Mutations in a minibinder against an Xcc1710-like domain-containing protein

The target, an Xcc1710-like domain-containing protein: MKLHADSSTTQTIRGHGPGWITVESGGQTTRYSNSLVLGSGGLCRPWDEPSAISHFEDLQDGHFTWLAQAEATRPELVLFGSGLRLRFPRPPWLRSLADLGIGVETMDTAAACRTYNILAGEGRHVLAALVLESPVVAAHSAA

The starting minibinder, 84 residues long: MVIIGNKIPAGGILLKIMRRLSRAGDPELKAFARDHIKETEEAIEEGEDMVDEYEDEGDDDSADKLQYMVDQYEAVLEIFKSLL

Predicted structure:
Amino acid sequence: MKLHADSSTTQTIRGHGPGWITVESGGQTTRYSNSLVLGSGGLCRPWDEPSAISHFEDLQDGHFTWLAQAEATRPELVLFGSGLRLRFPRPPWLRSLADLGIGVETMDTAAACRTYNILAGEGRHVLAALVLESPVVAAHSAA
Amino acid sequence: MVIIGNKIPAGGILLKIMRRLSRAGDPELKAFARDHIKETEEAIEEGEDMVDEYEDEGDDDSADKLQYMVDQYEAVLEIFKSLL
């Protein structure tokens, strides 16, 4: 049996750190410095609708309501990367995904990157919605 | 339906992945556990505080959904501790 890996199934997260993620696709590596939506169907774009996300507190319902339609094929699940540390999303944010039967697995962004690579590497349809926090976020009051 | 849309299951996909990697003896998981135990404990505490907030507001649906996510991480924390 011969399987053809299309470009959408070869997209992997090559590296990550505070405020950055590198994505490899088709032998090319691109560095992103903004929050990111990454799909095993080939999507890789800034996570900035309806507004920019520089820290977890910027999140709102609207950041999640379009994710099910982000790629041509609905994802089996969404991996939510909460940023530099694990923080739980507010359940109302997830309602539109839940209504479509799409589960959300929450983890910090580093864990989400690793989990994305595992699941996408197995050929599963996953979407990673990743908060990338600026290193200059006002952490002294938020920690 | 594979995805439990009305309740977010405690440790669904994440727990399955962690258990698989743990049984295989994945050295990356051990390093990951070492780096993340304290963060996970802090997040659980924050999550419990959030559940209390939703209960105080009378939003039992959100409280229940969040409690399931917190319970998932209690189980993940046990796996992390078992690797060290």

The site was largely nonpolar, with charged residues around it. In the starting model, the binder's first helix set Ile13 and Ile17 against target Leu119, made backbone hydrogen bonds to target Glu105, and paired Arg20 with target Glu122. The second and third helices covered the target loop carrying Leu86 and Phe88, along with nearby Pro91. All structures and mutational effects here were inferred by computation, and none was measured. Each round started from the best design so far, the incumbent.

Round 1. The predicted affinity after mutating alanine 43 to leucine fell far short of the incumbent's. In the second helix, Ala43 had rested against target Leu86. Leucine also reached target Arg87 and Phe88, but the binder shifted and its Tyr73 lost contact with Leu86. There was probably too little room for the larger side chain.

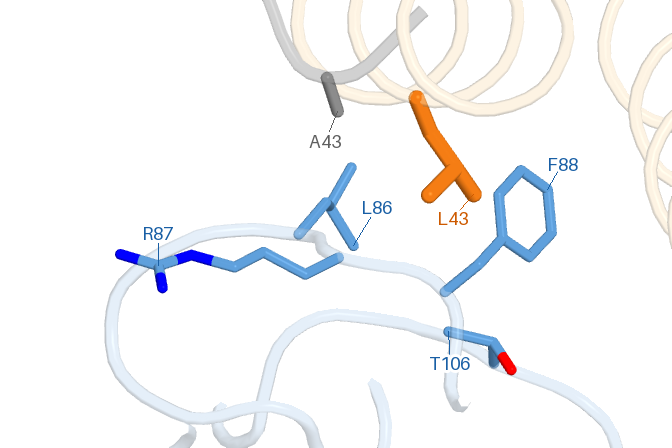
Alanine 43 to leucine, with the old side chain in gray, the new one in orange, and target Leu86, Arg87, Phe88 and Thr106 in blue. The close-ups each come from a single predicted structure, whose polar contacts are dashed; the text goes by what most predictions agree on, which may be fewer bonds.

Round 2. For tyrosine 73 to tryptophan, the affinity prediction was an improvement over the incumbent. Both rings, projecting from the third helix, lay against target Leu86 and Phe88 and hydrogen-bonded to the backbone of target Thr106. Where tyrosine had also packed against Thr106, tryptophan met target Met107. The broader indole plausibly filled this nonpolar patch better while still supplying a hydrogen-bond donor. The mutation was kept.

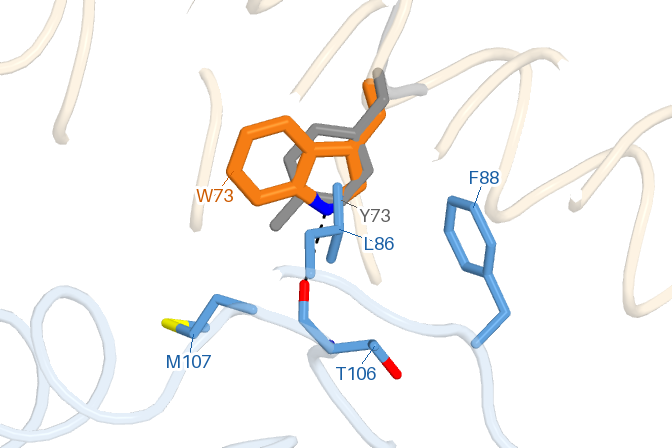
Tyrosine 73 to tryptophan, with target Leu86, Phe88, Thr106 and Met107.

Round 3. The leucine 66 to phenylalanine variant seemed, in the model, to bind far less strongly than the incumbent. Leu66, in the third helix, had sat on target Phe88. Phenylalanine instead met target Pro91 and Ala98, with the binder docked differently, suggesting that the original arrangement could not accommodate the rigid ring.

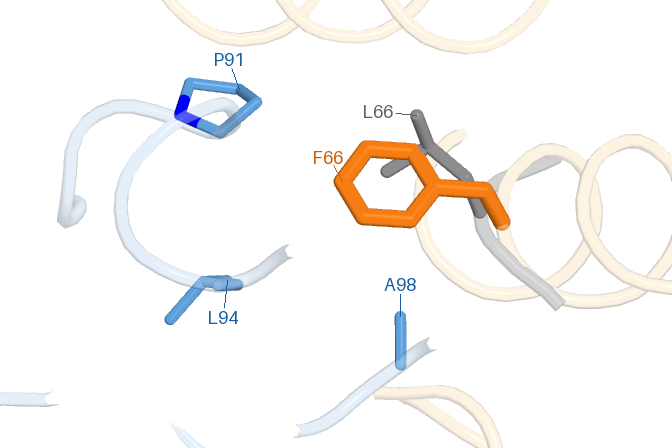
Leucine 66 to phenylalanine, with the old binder overlaid on the new pose beside target Pro91, Leu94 and Ala98.

Round 4. Glutamate 46 to lysine was predicted to enhance affinity relative to the incumbent. This second-helix glutamate had formed a salt bridge with target Arg85 in the starting design, but in the incumbent it only grazed target Arg87. Lysine found no lasting partner. The contacts did not explain the gain, and the nearby arginines would hardly have attracted a positive charge. Lys46 was carried forward with Trp73.

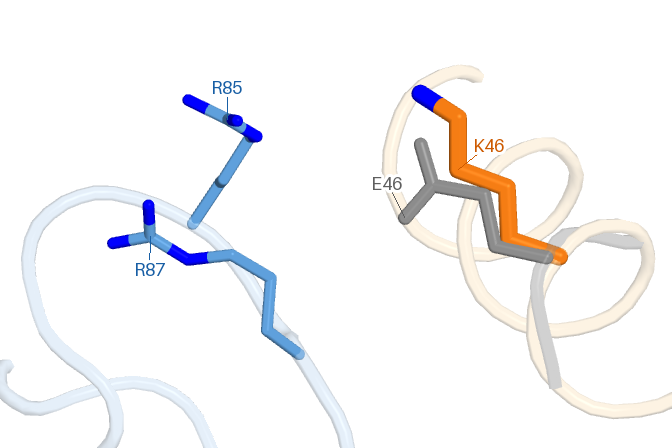
Glutamate 46 to lysine, with target Arg85 and Arg87.

Round 5. Once phenylalanine 32 was changed to tryptophan, predicted binding became neither appreciably tighter nor weaker. From the second helix, phenylalanine had brushed target Asp108, Ala110 and Ala111, whereas tryptophan settled against Ala111. Either aromatic ring apparently served, and the incumbent retained Phe32.

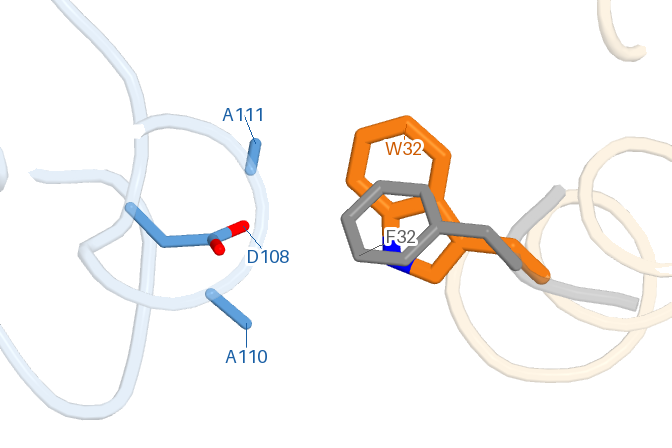
Phenylalanine 32 to tryptophan, with target Asp108, Ala110 and Ala111.

Round 6. The computed affinity with methionine 1 changed to glutamine trailed the incumbent's by a wide margin. Met1, in the binder's N-terminal loop, had made no consistent contact with the target, yet the variant could not be placed reliably. No interface contact accounted for this.

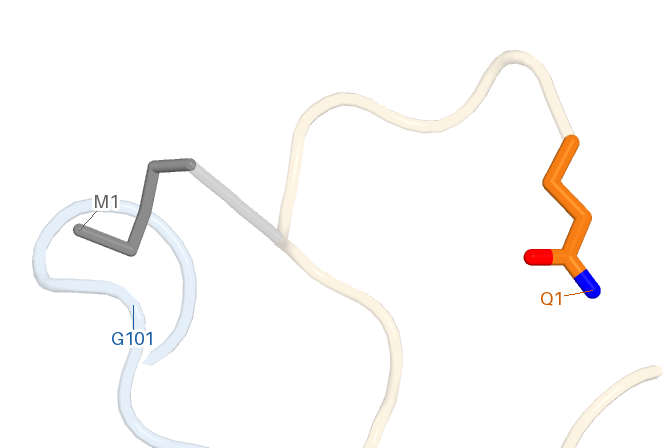
Methionine 1 to glutamine, with the variant overlaid on the earlier pose near target Gly101.

Round 7. For glycine 12 to proline, the prediction was a steep decline in affinity from the incumbent. Both residues only skimmed target Glu105 from the first helix, but the binder shifted. Its Ile13 lost a backbone hydrogen bond to Glu105, its Asp26 lost a salt bridge to target Arg114, and its Glu28 stopped packing against that arginine. New contacts from binder Ile13 to target Arg124 and binder Leu14 to target Thr115 did not compensate. Proline's constrained backbone may have distorted this segment.

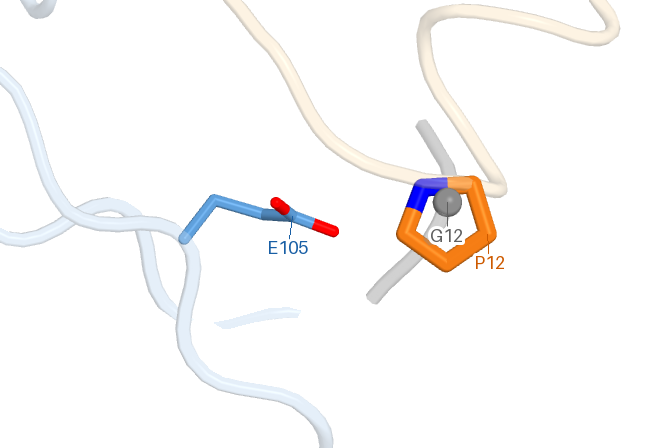
Glycine 12 to proline, with target Glu105.

Round 8. The leucine 21 to methionine variant appeared, by computation, to bind much less strongly than the incumbent. Both side chains reached target Ile118 from the first helix, and binder Met69 even gained a contact with target Leu94. The contacts left the loss unexplained, although methionine's flexibility may have made for a less snug fit.

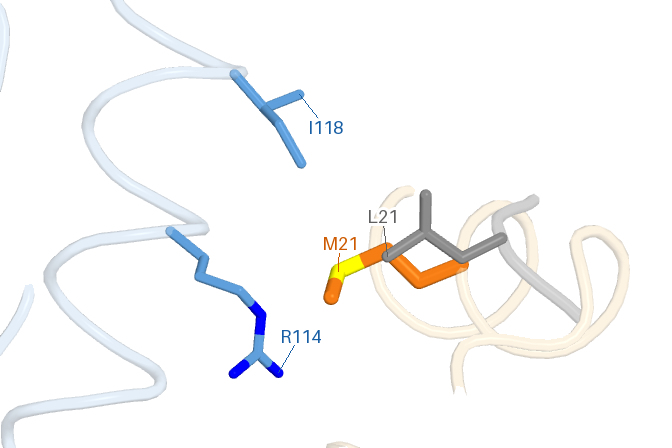
Leucine 21 to methionine, with target Arg114 and Ile118.

Round 9. Methionine 69 to serine was predicted to reduce affinity sharply compared with the incumbent. Met69 had extended from the third helix onto target Phe88 and Pro89, whereas the short, polar serine held no stable contact. The binder shifted, losing the hydrogen bond from its Tyr54 to target Arg90 and the packing of its Lys65 and Trp73 against target Pro91 and Thr106, respectively. Methionine probably helped seat this whole face.

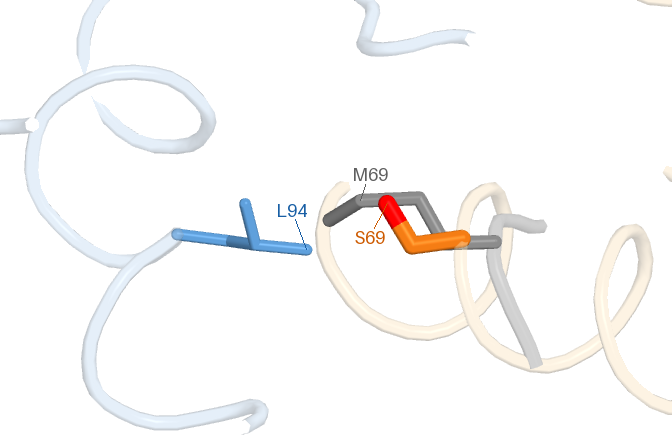
Methionine 69 to serine, with the old binder overlaid on the new pose beside target Leu94.

Round 10. With glutamate 28 changed to asparagine, the design became a much weaker predicted binder than the incumbent. Glu28, in the second helix, had lain against target Arg114 and formed a salt bridge with it. The shorter, neutral asparagine scarcely reached it, and binder Tyr54 and Lys65 lost their respective contacts with target Arg90 and Pro91. A new salt bridge from binder Glu39 to target Arg85 was apparently no substitute.

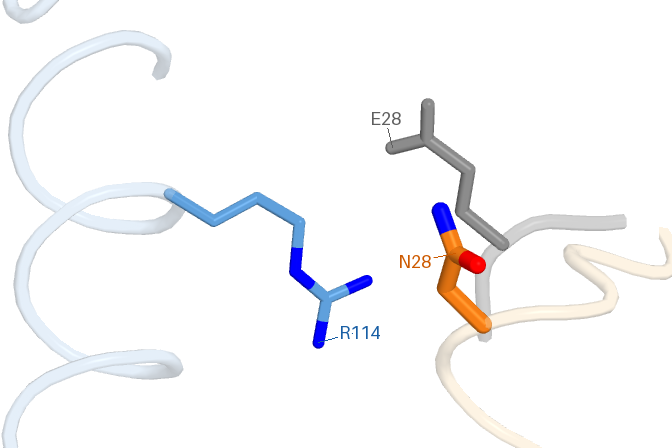
Glutamate 28 to asparagine, with target Arg114.

Round 11. The modelled affinity after mutating isoleucine 17 to histidine was far below the incumbent's. Ile17, in the first helix, had nestled against target Ile118 and Leu119. The variant had no dependable binding mode, perhaps because a flat, polar imidazole suited those aliphatic partners poorly.

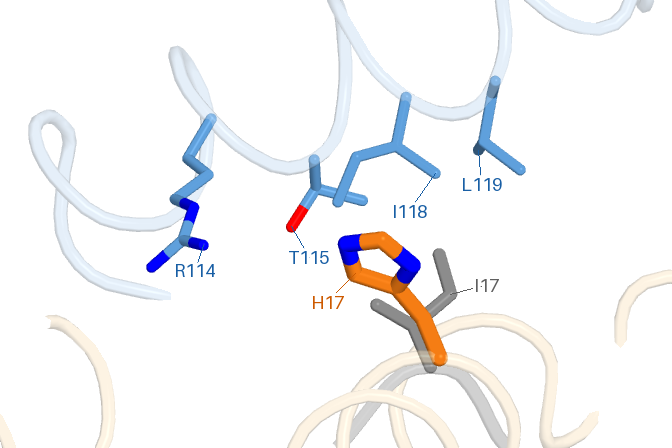
Isoleucine 17 to histidine, with the variant overlaid on the earlier pose beside target Arg114, Thr115, Ile118 and Leu119.

Round 12. For leucine 14 to isoleucine, the computed result was a large drop in affinity from the incumbent. Leu14, in the first helix, had combined packing against target Met107 with a backbone hydrogen bond to target Glu105. Isoleucine touched both but lacked that bond. Binder Ile17, Tyr54 and Trp73 also lost contacts with target Leu119, Arg90 and Thr106, respectively. Branching closer to the backbone may have disturbed the helix's seating.

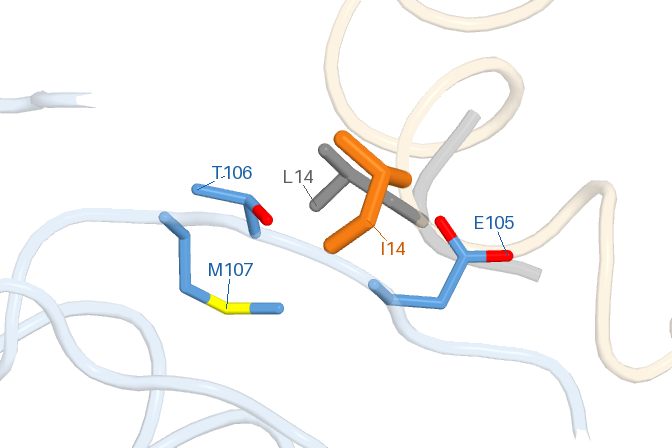
Leucine 14 to isoleucine, with target Glu105, Thr106 and Met107.

Round 13. The aspartate 26 to glutamine variant seemed, in the prediction, to bind far more weakly than the incumbent. From the loop between the first two helices, Asp26 had formed a salt bridge with target Arg114. With neutral glutamine, the binder's placement became uncertain. As at position 28, the lost negative charge was a likely cause.

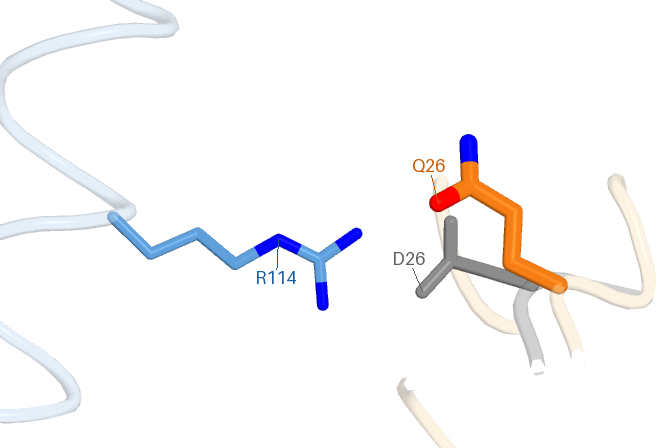
Aspartate 26 to glutamine, with the variant overlaid on the earlier pose beside target Arg114.

Round 14. Leucine 21 to valine was predicted to lower affinity greatly relative to the incumbent. Valine did not maintain leucine's contact with target Ile118, and binder Asp26 and Glu28 both lost their salt bridges to target Arg114. Since the longer methionine had also fared badly, this position seemed to depend on leucine's shape as well as its reach.

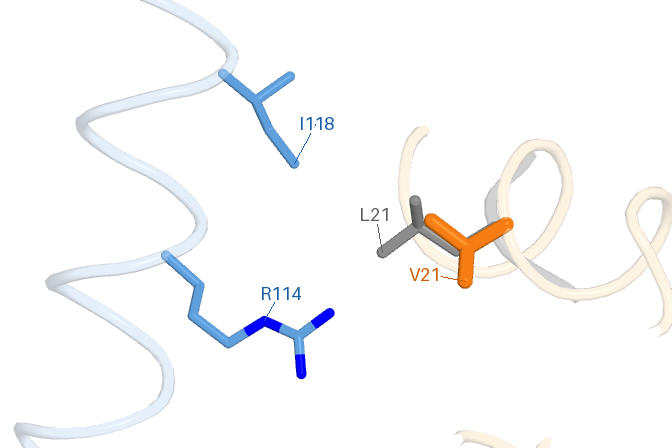
Leucine 21 to valine, with target Arg114 and Ile118.

Round 15. Once leucine 14 was changed to methionine, modelled binding became much weaker than the incumbent's. The residue gave up target Met107 and its backbone hydrogen bond to target Glu105, meeting target Phe88 in a shifted pose. Binder Glu28, Tyr54 and Lys65 lost contacts too. Both replacements at position 14 were hydrophobic and both lost the hydrogen bond, suggesting that leucine's geometry helped position the backbone.

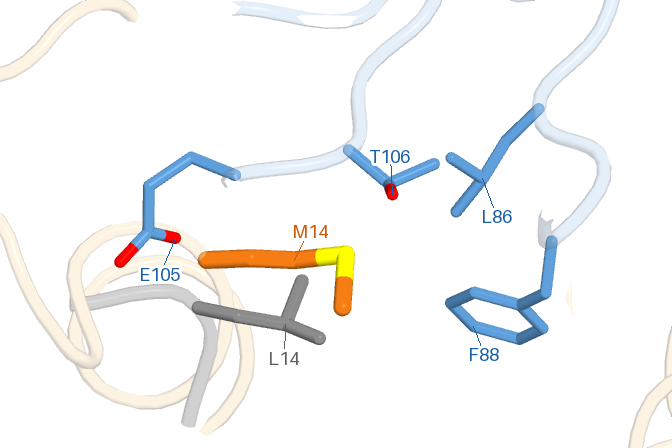
Leucine 14 to methionine, with the old binder overlaid on the new pose beside target Leu86, Phe88, Glu105 and Thr106.

Round 16. The predicted affinity after mutating valine 70 to alanine roughly equalled the incumbent's. Val70, in the third helix, had leaned on target Phe88, which alanine hardly reached. Binder Met69 also left Phe88, while binder Gln72 gained a hydrogen bond to target Glu105. These changes may have offset one another, and Val70 stayed.

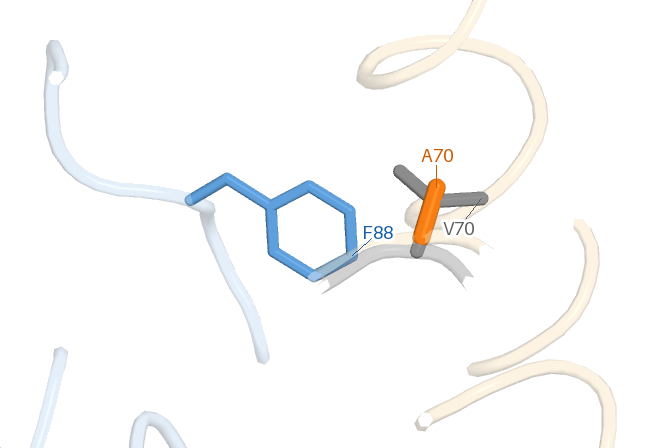
Valine 70 to alanine, with target Phe88.

Round 17. For isoleucine 3 to methionine, the prediction was a severe loss of affinity against the incumbent. Ile3, in the N-terminal loop, had no persistent partner on the target, yet the variant gave no trustworthy pose. As with Met1, the contacts offered no explanation.

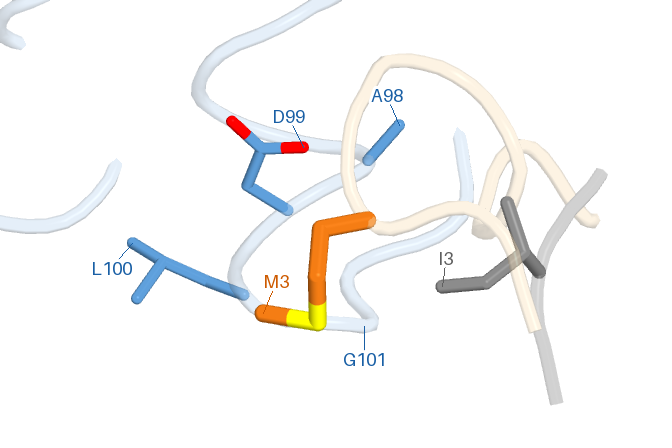
Isoleucine 3 to methionine, with the variant overlaid on the earlier pose near target Ala98, Asp99, Leu100 and Gly101.

The best design carried tyrosine 73 to tryptophan and glutamate 46 to lysine. Its interface was modelled with confidence, and it was predicted to bind far better than the starting design.

Its sequence: MVIIGNKIPAGGILLKIMRRLSRAGDPELKAFARDHIKETEEAIEKGEDMVDEYEDEGDDDSADKLQYMVDQWEAVLEIFKSLL

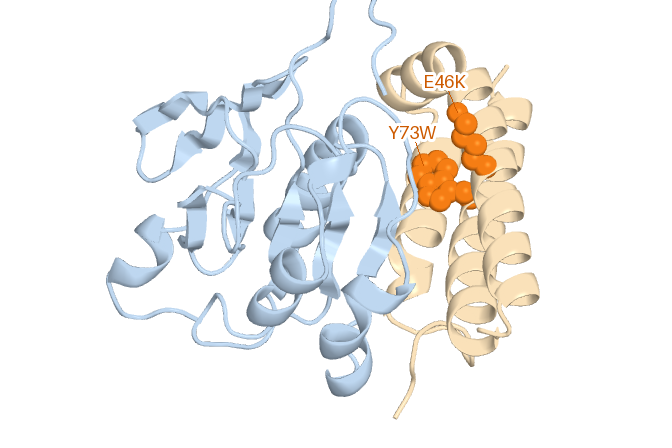
The final complex, with the target in pale blue, the binder in pale orange, and the mutated side chains Lys46 and Trp73 as orange spheres.

The predictions favored a binder with closely fitted hydrophobic side chains on two parts of this target. Over target Leu86, Phe88 and Met107, they preferred a large aromatic hydrogen-bond donor at binder position 73, supported by Leu66, Met69 and a small residue at 43. Against target Ile118 and Leu119, they favored the aliphatic face formed by binder Ile13, Ile17 and Leu21.

The preferred polar contacts were backbone hydrogen bonds from binder Gly11, Ile13 and Leu14 to target Glu105, and acidic side chains at binder positions 26 and 28 for target Arg114. The binder's Arg20 and Tyr54 also engaged target Glu122 and Arg90, though neither was varied. Lysine was favored over glutamate at binder position 46 for no evident reason, while position 32 tolerated tryptophan and position 70 alanine.

The predictions argued against added bulk at binder positions 43 and 66, proline at 12, polar replacements at 17 and 69, and neutral amides at 26 and 28. Even conservative substitutions for Leu14 and Leu21 were disfavored, as were the mutations tried at Met1 and Ile3, so lack of a target contact did not make a position safe to change.